Reshaping a minibinder against MmcQ

The starting design is a 94-residue minibinder that lays its second helix across a loop-rich face of MmcQ, a protein from Pseudomonadota. Neighbouring loops and strands of the binder add contacts alongside. Every structure and effect on binding here comes from computer modelling, so treat each as an informed guess rather than a measurement.

Target sequence: MDRQTLLDYVARRYLTVPEYPWRKHPDYAVLRHRGSGKWYAVLMDVSAAKLGLAGSANVPLANIKAAPDLVQLLRVQTGFLPAYHMNKTHWLSVRLDGSADAETVKALLDGSFALTQAV

Starting binder: MDFRDLSEREIRRIVREFDRWLREEKGLELDEFDVDNLEEQLSDPEDDGGVAGSIPADEDGDYLYVLMPYRGEWHVARYSNEEERVVEVLAVLR

Backbone model:
Amino acid sequence: MDRQTLLDYVARRYLTVPEYPWRKHPDYAVLRHRGSGKWYAVLMDVSAAKLGLAGSANVPLANIKAAPDLVQLLRVQTGFLPAYHMNKTHWLSVRLDGSADAETVKALLDGSFALTQAV
Amino acid sequence: MDFRDLSEREIRRIVREFDRWLREEKGLELDEFDVDNLEEQLSDPEDDGGVAGSIPADEDGDYLYVLMPYRGEWHVARYSNEEERVVEVLAVLR
């Protein structure tokens, strides 16, 4: 899964228009519900060092909300990390460099959208 | 204190106090993204007493400064990425 494929998916699936509200992070995007404004994902570009990874390159990430059992299952799999800058029980970081399985990420996005939807 | 039902006013106060501590004690500050991210996390109704906020404490990414709710108060703590746990409580935010 890469960043553009993710953005295309949420636009088609949820009619999400990404927002870029942070001038110091012009490439950071927030994905939120159109009505409530609740976040269901945030896209970032984070140095490998800040993620505890080898190298000096930036890593494209998405933070996605998930059920705690699913977070625990996936956080040790290729392309997934403990959530950066978010609650590590209810959120998961996904690398958007092609390493994470695209169908798994789409399922995570569907789950996050449902978990953050106002009831 | 039940952290699942924080008001927007209380959330903004907690984030402001954390930013003040970071500036005064560590020479760090929250940027616009850090503030918005923390506020979104603190508004989450599924608060389980977990760690909120994740401000890198060093350039190598070994430690983070975090907010931790404990016994009705917000604590600032050092979180270890290697050990995946809070390793030191540093302050209580009032």
């Amino acid at each position: 899964m890469d960043r553009q494929t993710l953005l295309d998916y949420v636009a088609r699936r949820y009619l999400t228009v990404p927002e870029y509200p942070w001038r110091k992070h012009p490439d950071y995007a927030v994905l939120r519900h159109r009505g409530s404004g609740k976040w269901y994902a945030v896209l970032m570009d984070v140095s490998a060092a800040k993620l505890g990874l080898a190298g000096s390159a930036n890593v494209p990430l998405a933070n996605i909300k998930a059920a705690p059992d699913l977070v625990q299952l996936l956080r040790v799999q290729t392309g997934f990390l403990p959530a950066y800058h978010m609650n590590k029980t209810h959120w998961l970081s996904v690398r958007l460099d092609g390493s994470a399985d695209a169908e798994t990420v789409k399922a995570l996005l569907d789950g996050s959208f449902a978990l953050t939807q106002a009831v | 204190m039940d952290f699942r039902d924080l008001s927007e006013r209380e959330i903004r106060r907690i984030v402001r106090e954390f930013d003040r501590w970071l500036r005064e004690e560590k020479g760090l500050e929250l940027d616009e993204f850090d503030v918005d991210n923390l506020e979104e996390q603190l508004s989450d109704p599924e608060d389980d007493g977990g760690v909120a906020g994740s401000i890198p404490a060093d350039e190598d990414g070994d430690y983070l400064y975090v907010l931790m709710p404990y016994r009705g108060e917000w604590h600032v703590a050092r979180y270890s990425n290697e050990e995946e746990r809070v390793v030191e409580v540093l302050a209580v935010l009032r």

Along that helix, the binder's Phe33 sits among mostly aromatic target side chains, while Asp34, Asn37 and Gln41 hydrogen-bond to target His85, and Glu40 pairs with target Lys38. Each variant is compared with the parent sequence, meaning the best design up to that point.

1. Binder Phe33, in the second helix, rests against target Trp22, His25, Tyr28, Met44 and His85, while loop residue Glu59 grazes target Ala49. Are F33N and E59A together a gain, a loss or a wash? Prediction: a large loss. The model finds no reliable placement for the binder. Putting a small polar amide into an aromatic pocket is the likelier cause, though the changes are not tested separately.

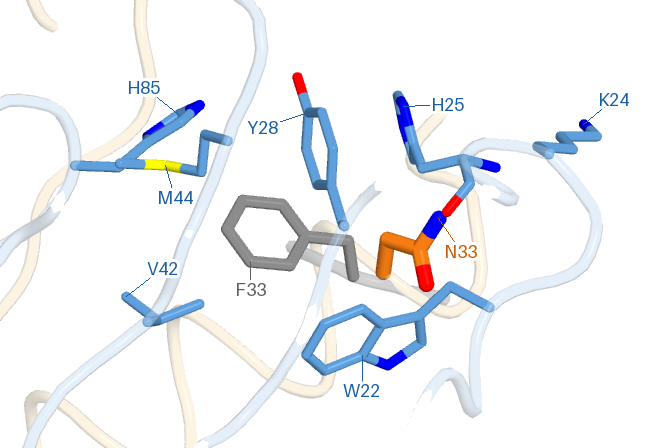
F33N laid onto the parent's pose, with the old side chain gray, the new one orange and target residues, including Trp22, Tyr28 and His85, blue. Throughout, dashed lines are the polar contacts of just the one model drawn; a bond that most other predictions lack is treated as absent in the text.

2. Late in the same helix, binder Ser43 hydrogen-bonds to target Lys38. What does S43M do to binding? Prediction: nothing notable. Methionine finds no lasting contact, which suggests that the serine's bond is dispensable.

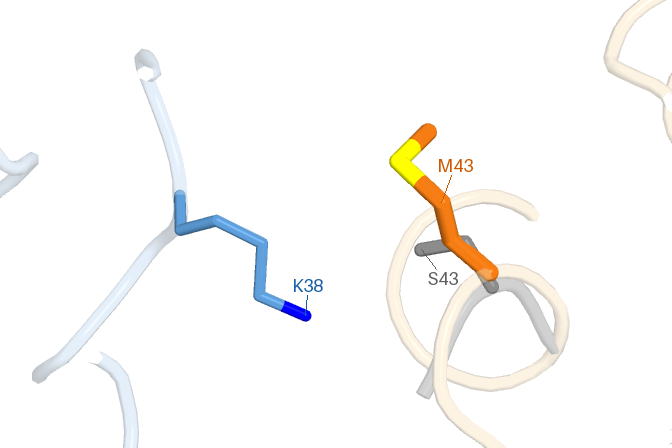
S43M beside target Lys38.

3. Binder Phe33 fills its aromatic pocket, and Gln41 lies against target Met86 while bonding to the backbone of His85 and Asn87. Are F33I and Q41N harmful or helpful to the complex? Prediction: harmful. Ile33 keeps target Trp22, His25 and Tyr28 but misses Met44 and His85, and Asn41 loses the bond to His85. Both replacements probably lack reach, and either could be responsible.

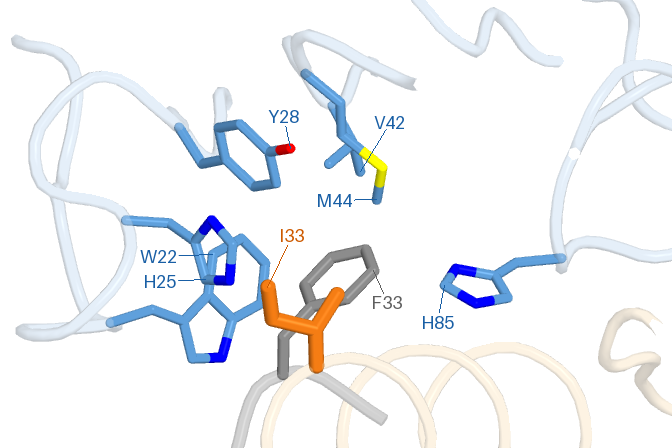
F33I among target Trp22, His25, Tyr28, Met44 and His85.

4. In the binder's loop after the helix, Asp44 forms a salt bridge with target Lys65, and Val51 brushes target Asn87. Does D44N with V51I make a weaker or stronger partner? Prediction: apparently neither. The salt bridge goes, while Ile51 makes a backbone hydrogen bond to target Asn87. The two may offset each other, or both may matter little.

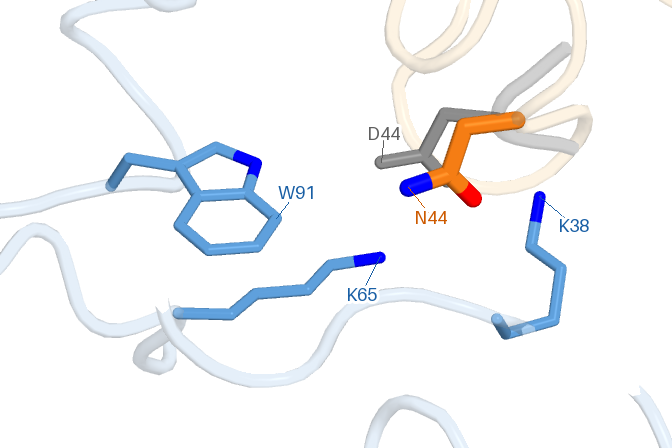
D44N near target Lys38, Lys65 and Trp91.

5. Binder Leu64, on the second strand, only skims target Lys88. Is L64D affinity-enhancing, affinity-reducing or neutral? Prediction: affinity-enhancing. Asp64 forms a salt bridge with that lysine, and binder Asp34 and Ser54 settle against target His85 and Met86. A carboxylate plausibly suits this positively charged neighbour better than a hydrocarbon does. The variant becomes the parent sequence.

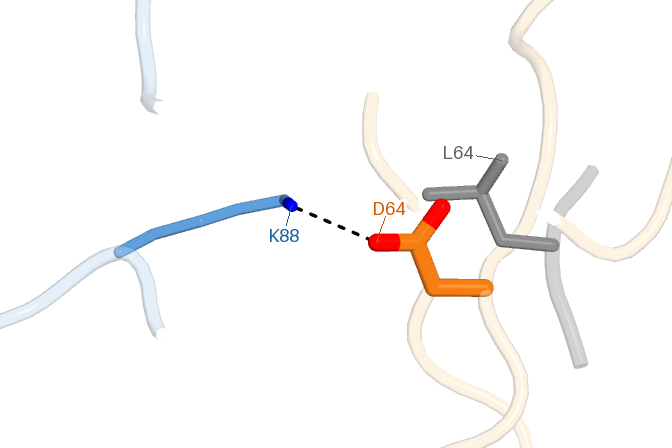
L64D beside target Lys88.

6. Neither Glu8 in the binder's first helix nor Tyr63 in its second strand has a lasting contact with the target. Gain, loss or wash for E8R with Y63E? Prediction: a wash. The new residues also stay clear of MmcQ, which probably explains why these charge changes count for so little.

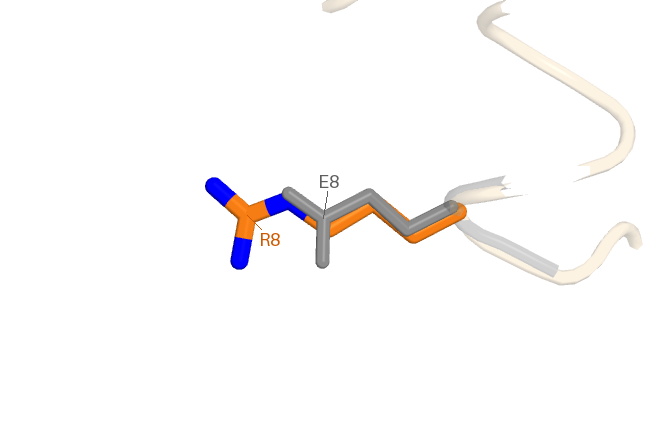
E8R, with no target residue close enough to draw.

7. In mid-helix, binder Asn37 touches target Trp39 and Met86 and hydrogen-bonds to His85. Met68, on the second strand, is away from the interface. What do N37S and M68I do to binding? Prediction: they strengthen it. Ser37 keeps target Trp39 and the bond to the His85 backbone, and binder Ala52 and Ile55 gain contacts with target Asn87 and His85. A smaller residue may let the neighbouring strand settle closer, although Ile68 could help from within the fold. Both changes enter the parent sequence.

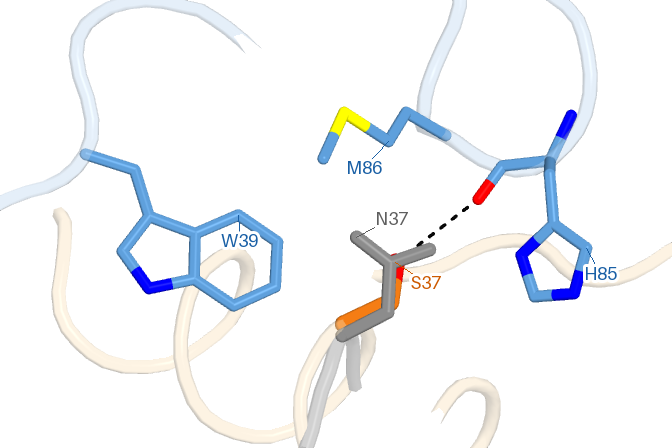
N37S with target Trp39, His85 and Met86.

8. At the start of the interface helix, binder Glu32 now only grazes target Pro21, Trp22 and Arg23. Is E32W harmful or helpful? Prediction: roughly neutral. The tryptophan merely brushes target Trp22, so its large ring seems to find nothing to fill at this edge.

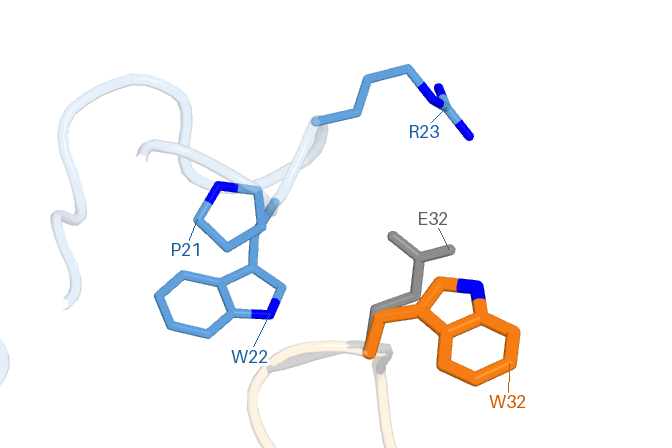
E32W near target Pro21, Trp22 and Arg23.

9. Binder Ser37 lies against target Trp39 and bonds to the His85 backbone. Is the S37Q variant a weaker or stronger partner? Prediction: weaker, it appears. Glutamine keeps both contacts, but binder Phe33 loses target His25, and Asp34 and Gln41 each lose a contact with His85. The longer side chain probably nudges its neighbours out of place.

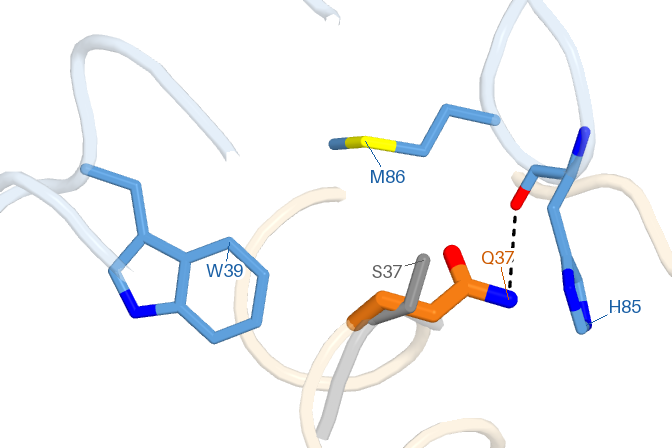
S37Q with target Trp39, His85 and Met86.

10. Binder Ala52, on the first strand, bonds to target Asn87 through its backbone. Does A52R enhance affinity, reduce it or leave it alone? Prediction: affinity-neutral. Arg52 makes only glancing contact, while binder Gln41 gains a bond to target Asn87 and drops one to His85. The reshuffle appears to balance out.

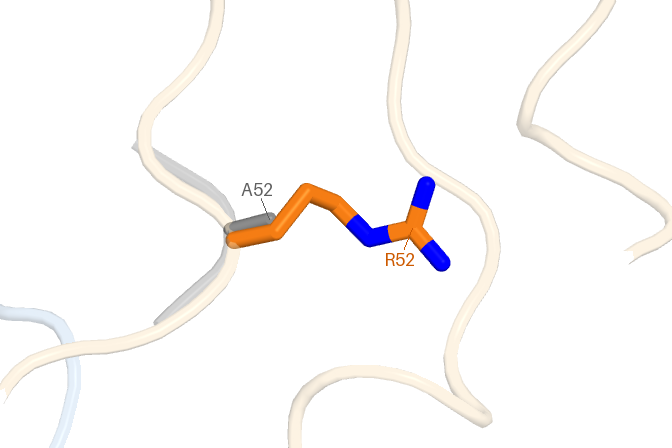
A52R, with no target residue close enough to draw.

11. Binder Asp34 touches and hydrogen-bonds to target His85, and Ser37 meets target Trp39 and the His85 backbone. Are D34I and S37N a gain, a loss or a wash? Prediction: a large loss. Both new residues still touch the target, but neither bonds to His85. Binder Gln41 loses its His85 bond too, and Phe33 slips off target His25 and His85. Asn37 was workable in the starting design, so suspicion falls on the bulky, branched Ile34 or on the combination.

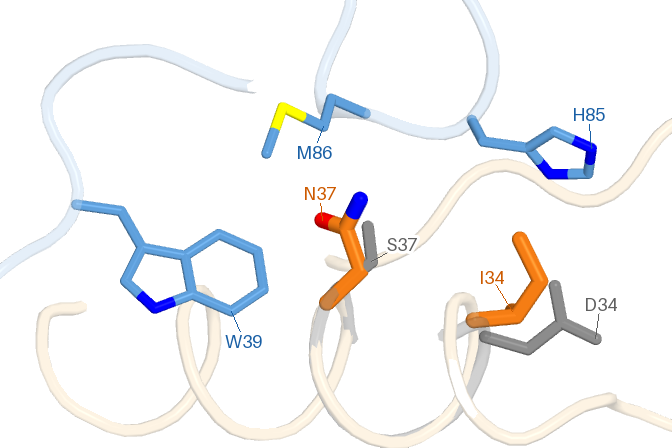
S37N and D34I with target Trp39, His85 and Met86.

12. Binder Gln41 bonds to the backbone of target His85 and Asn87 and rests against Met86. What does Q41L do to binding? Prediction: it weakens it. Leucine contacts target Met86 and Trp91 but cannot hydrogen-bond through its side chain, and binder Ser37 and Ala52 lose their bonds to the same target loop. Exposed backbone there seems to call for a polar partner.

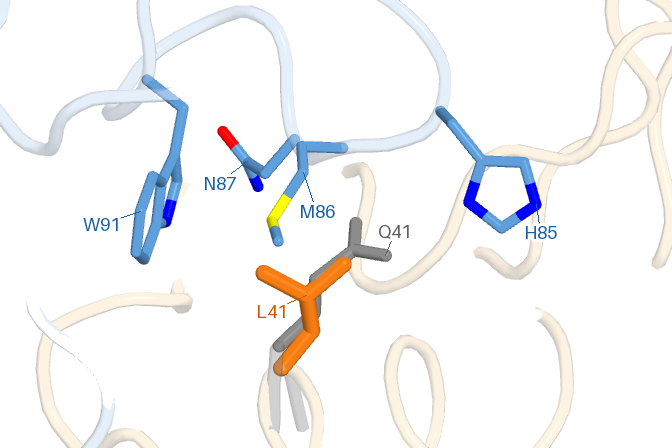
Q41L among target His85, Met86, Asn87 and Trp91.

13. On the binder's first strand, Pro56 sits against target Tyr84 and His85. Is P56D harmful or helpful? Prediction: neither. Asp56 keeps those contacts and adds a salt bridge to target Lys50 and a backbone bond to His85. Meanwhile, binder Asp34, Ser37 and Gln41 each give up a His85 contact, which may cancel the benefit.

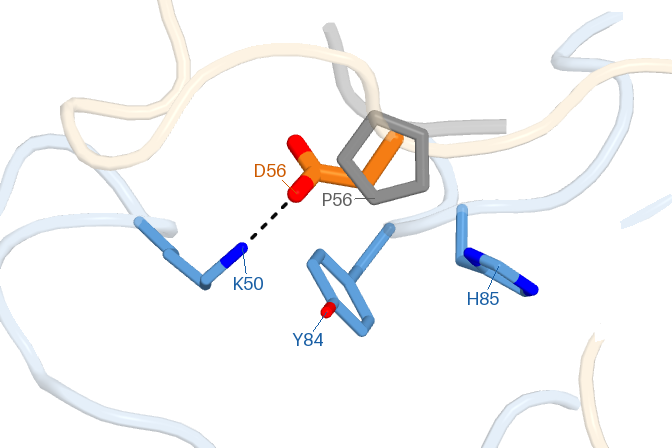
P56D with target Lys50, Tyr84 and His85.

14. Binder Tyr79, on the third strand, leans on target Lys88. Does Y79Q make a weaker or stronger partner? Prediction: apparently neither. Glutamine hardly reaches the lysine, so the ring's contact seems to add little, perhaps because binder Asp64 already engages that residue.

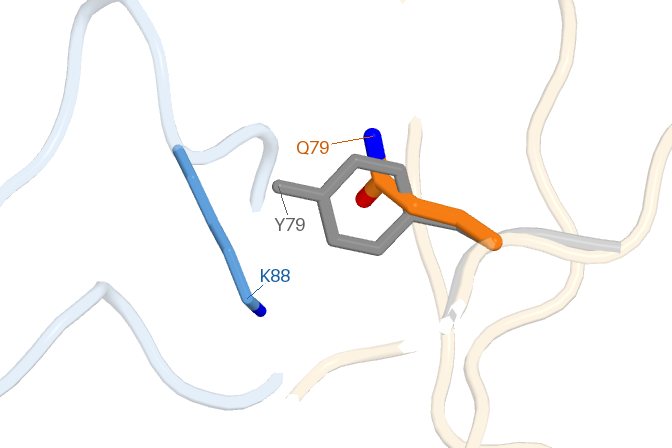
Y79Q beside target Lys88.

15. Binder Asp34 touches target His85 and hydrogen-bonds to it. Is D34A affinity-enhancing, affinity-reducing or neutral? Prediction: affinity-neutral. Alanine only brushes the histidine, and binder Gln41 loses its bond to the His85 backbone as well. The aspartate's bond therefore looks optional, and variant 11 more likely suffered from isoleucine's shape or its pairing with Asn37.

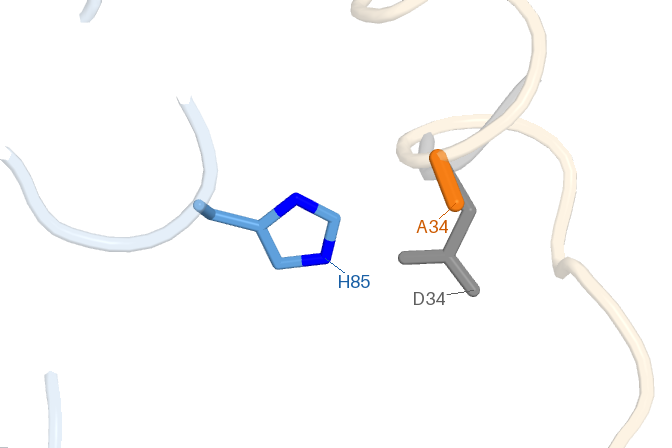
D34A beside target His85.

16. Binder Leu28 sits in the loop before the interface helix, with no lasting target contact. Gain, loss or wash for L28G? Prediction: a gain. Glycine does not touch the target either, and the only new contact is binder Glu40 resting against target Lys38. The contacts do not really explain the result, though a more flexible loop might let the helix seat better. This becomes the parent sequence.

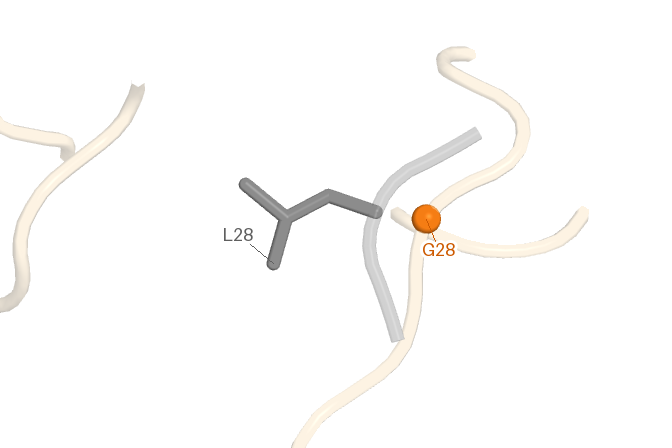
L28G, with no target residue close enough to draw.

17. Binder Glu32 grazes target Pro21, Trp22 and Arg23. Glu40 lies against target Lys38 and Trp39, forming a salt bridge with the lysine and bonding to the tryptophan's backbone. What do E32D and E40L do to binding? Prediction: they weaken it. Asp32 gains bonds to the backbone of target Arg23 and Lys24, while Leu40 touches target Trp39 and Trp91 without any polar link. Losing the glutamate's links at position 40 is the likelier cause, though it is not isolated.

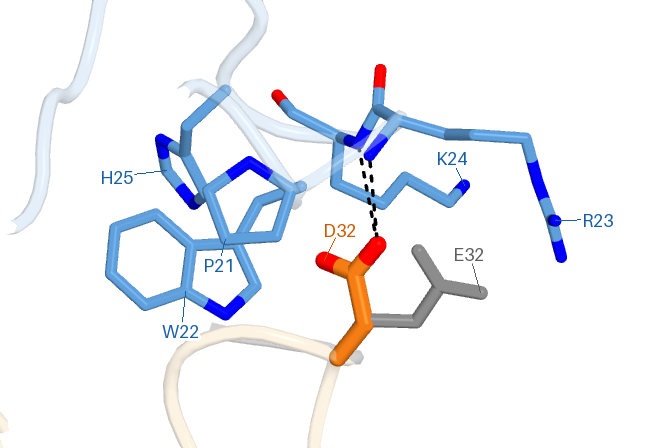
E32D near target Trp22, Arg23 and Lys24.

18. Binder Ser37 touches target Trp39 and bonds to His85, while Glu40 holds target Lys38 and Trp39. Are S37Y and E40M harmful or helpful? Prediction: harmful. Tyr37 spreads across target Trp39, Val42, His85 and Met86 and bonds to Asn63, but no longer bonds to His85. Met40 touches target Trp39 and Trp91 and has no salt bridge. Crowding at 37, lost charge at 40 or both could outweigh the added packing.

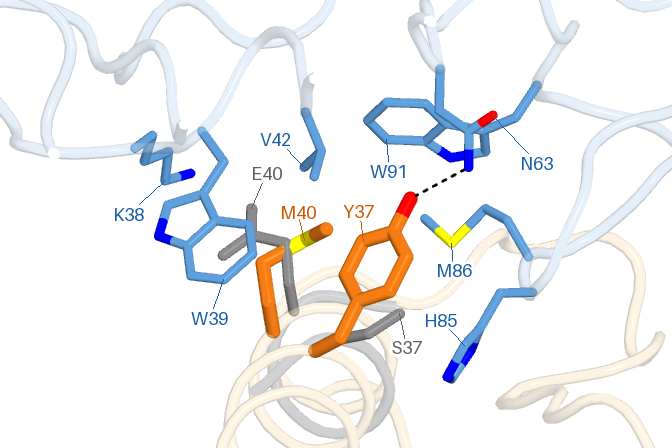
S37Y and E40M among target Lys38, Trp39, Asn63, His85 and Trp91.

The best design overall is variant 16, which carries L28G, N37S, L64D and M68I. It is predicted to be a far better partner than the starting design, with a confidently modelled interface.

Final binder: MDFRDLSEREIRRIVREFDRWLREEKGGELDEFDVDSLEEQLSDPEDDGGVAGSIPADEDGDYDYVLIPYRGEWHVARYSNEEERVVEVLAVLR

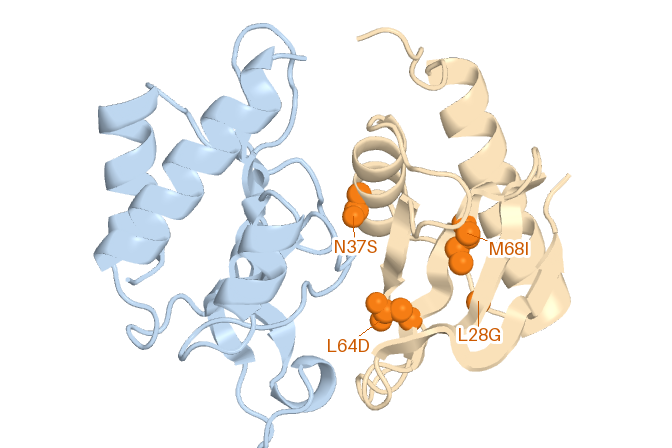
The whole final complex, with the target pale blue, the binder pale orange and the side chains that differ from the start as orange spheres.

So what does MmcQ want from a binder? The predictions favor an interface carried by positions 33, 37, 40 and 41 of the second helix. At 33, they favor a large aromatic ring in the pocket around target Trp22, Tyr28 and His85. At 40, they favor glutamate, which reaches both target Lys38 and the Trp39 backbone. The evidence at both positions comes only from paired changes. Position 37 appears to suit a small polar residue such as serine, and 41 a glutamine that can bond to the backbone of the target's His85 to Asn87 loop.

Beyond the helix, the predictions favor aspartate at binder position 64, facing target Lys88, and glycine at 28, for less clear reasons. Not every polar contact counts: the changes tried at 43, 44 and 56 remove or add one with little modelled effect. The things to avoid are shrinking Phe33, enlarging Ser37, making 40 or 41 hydrophobic and, probably, putting a branched side chain at 34.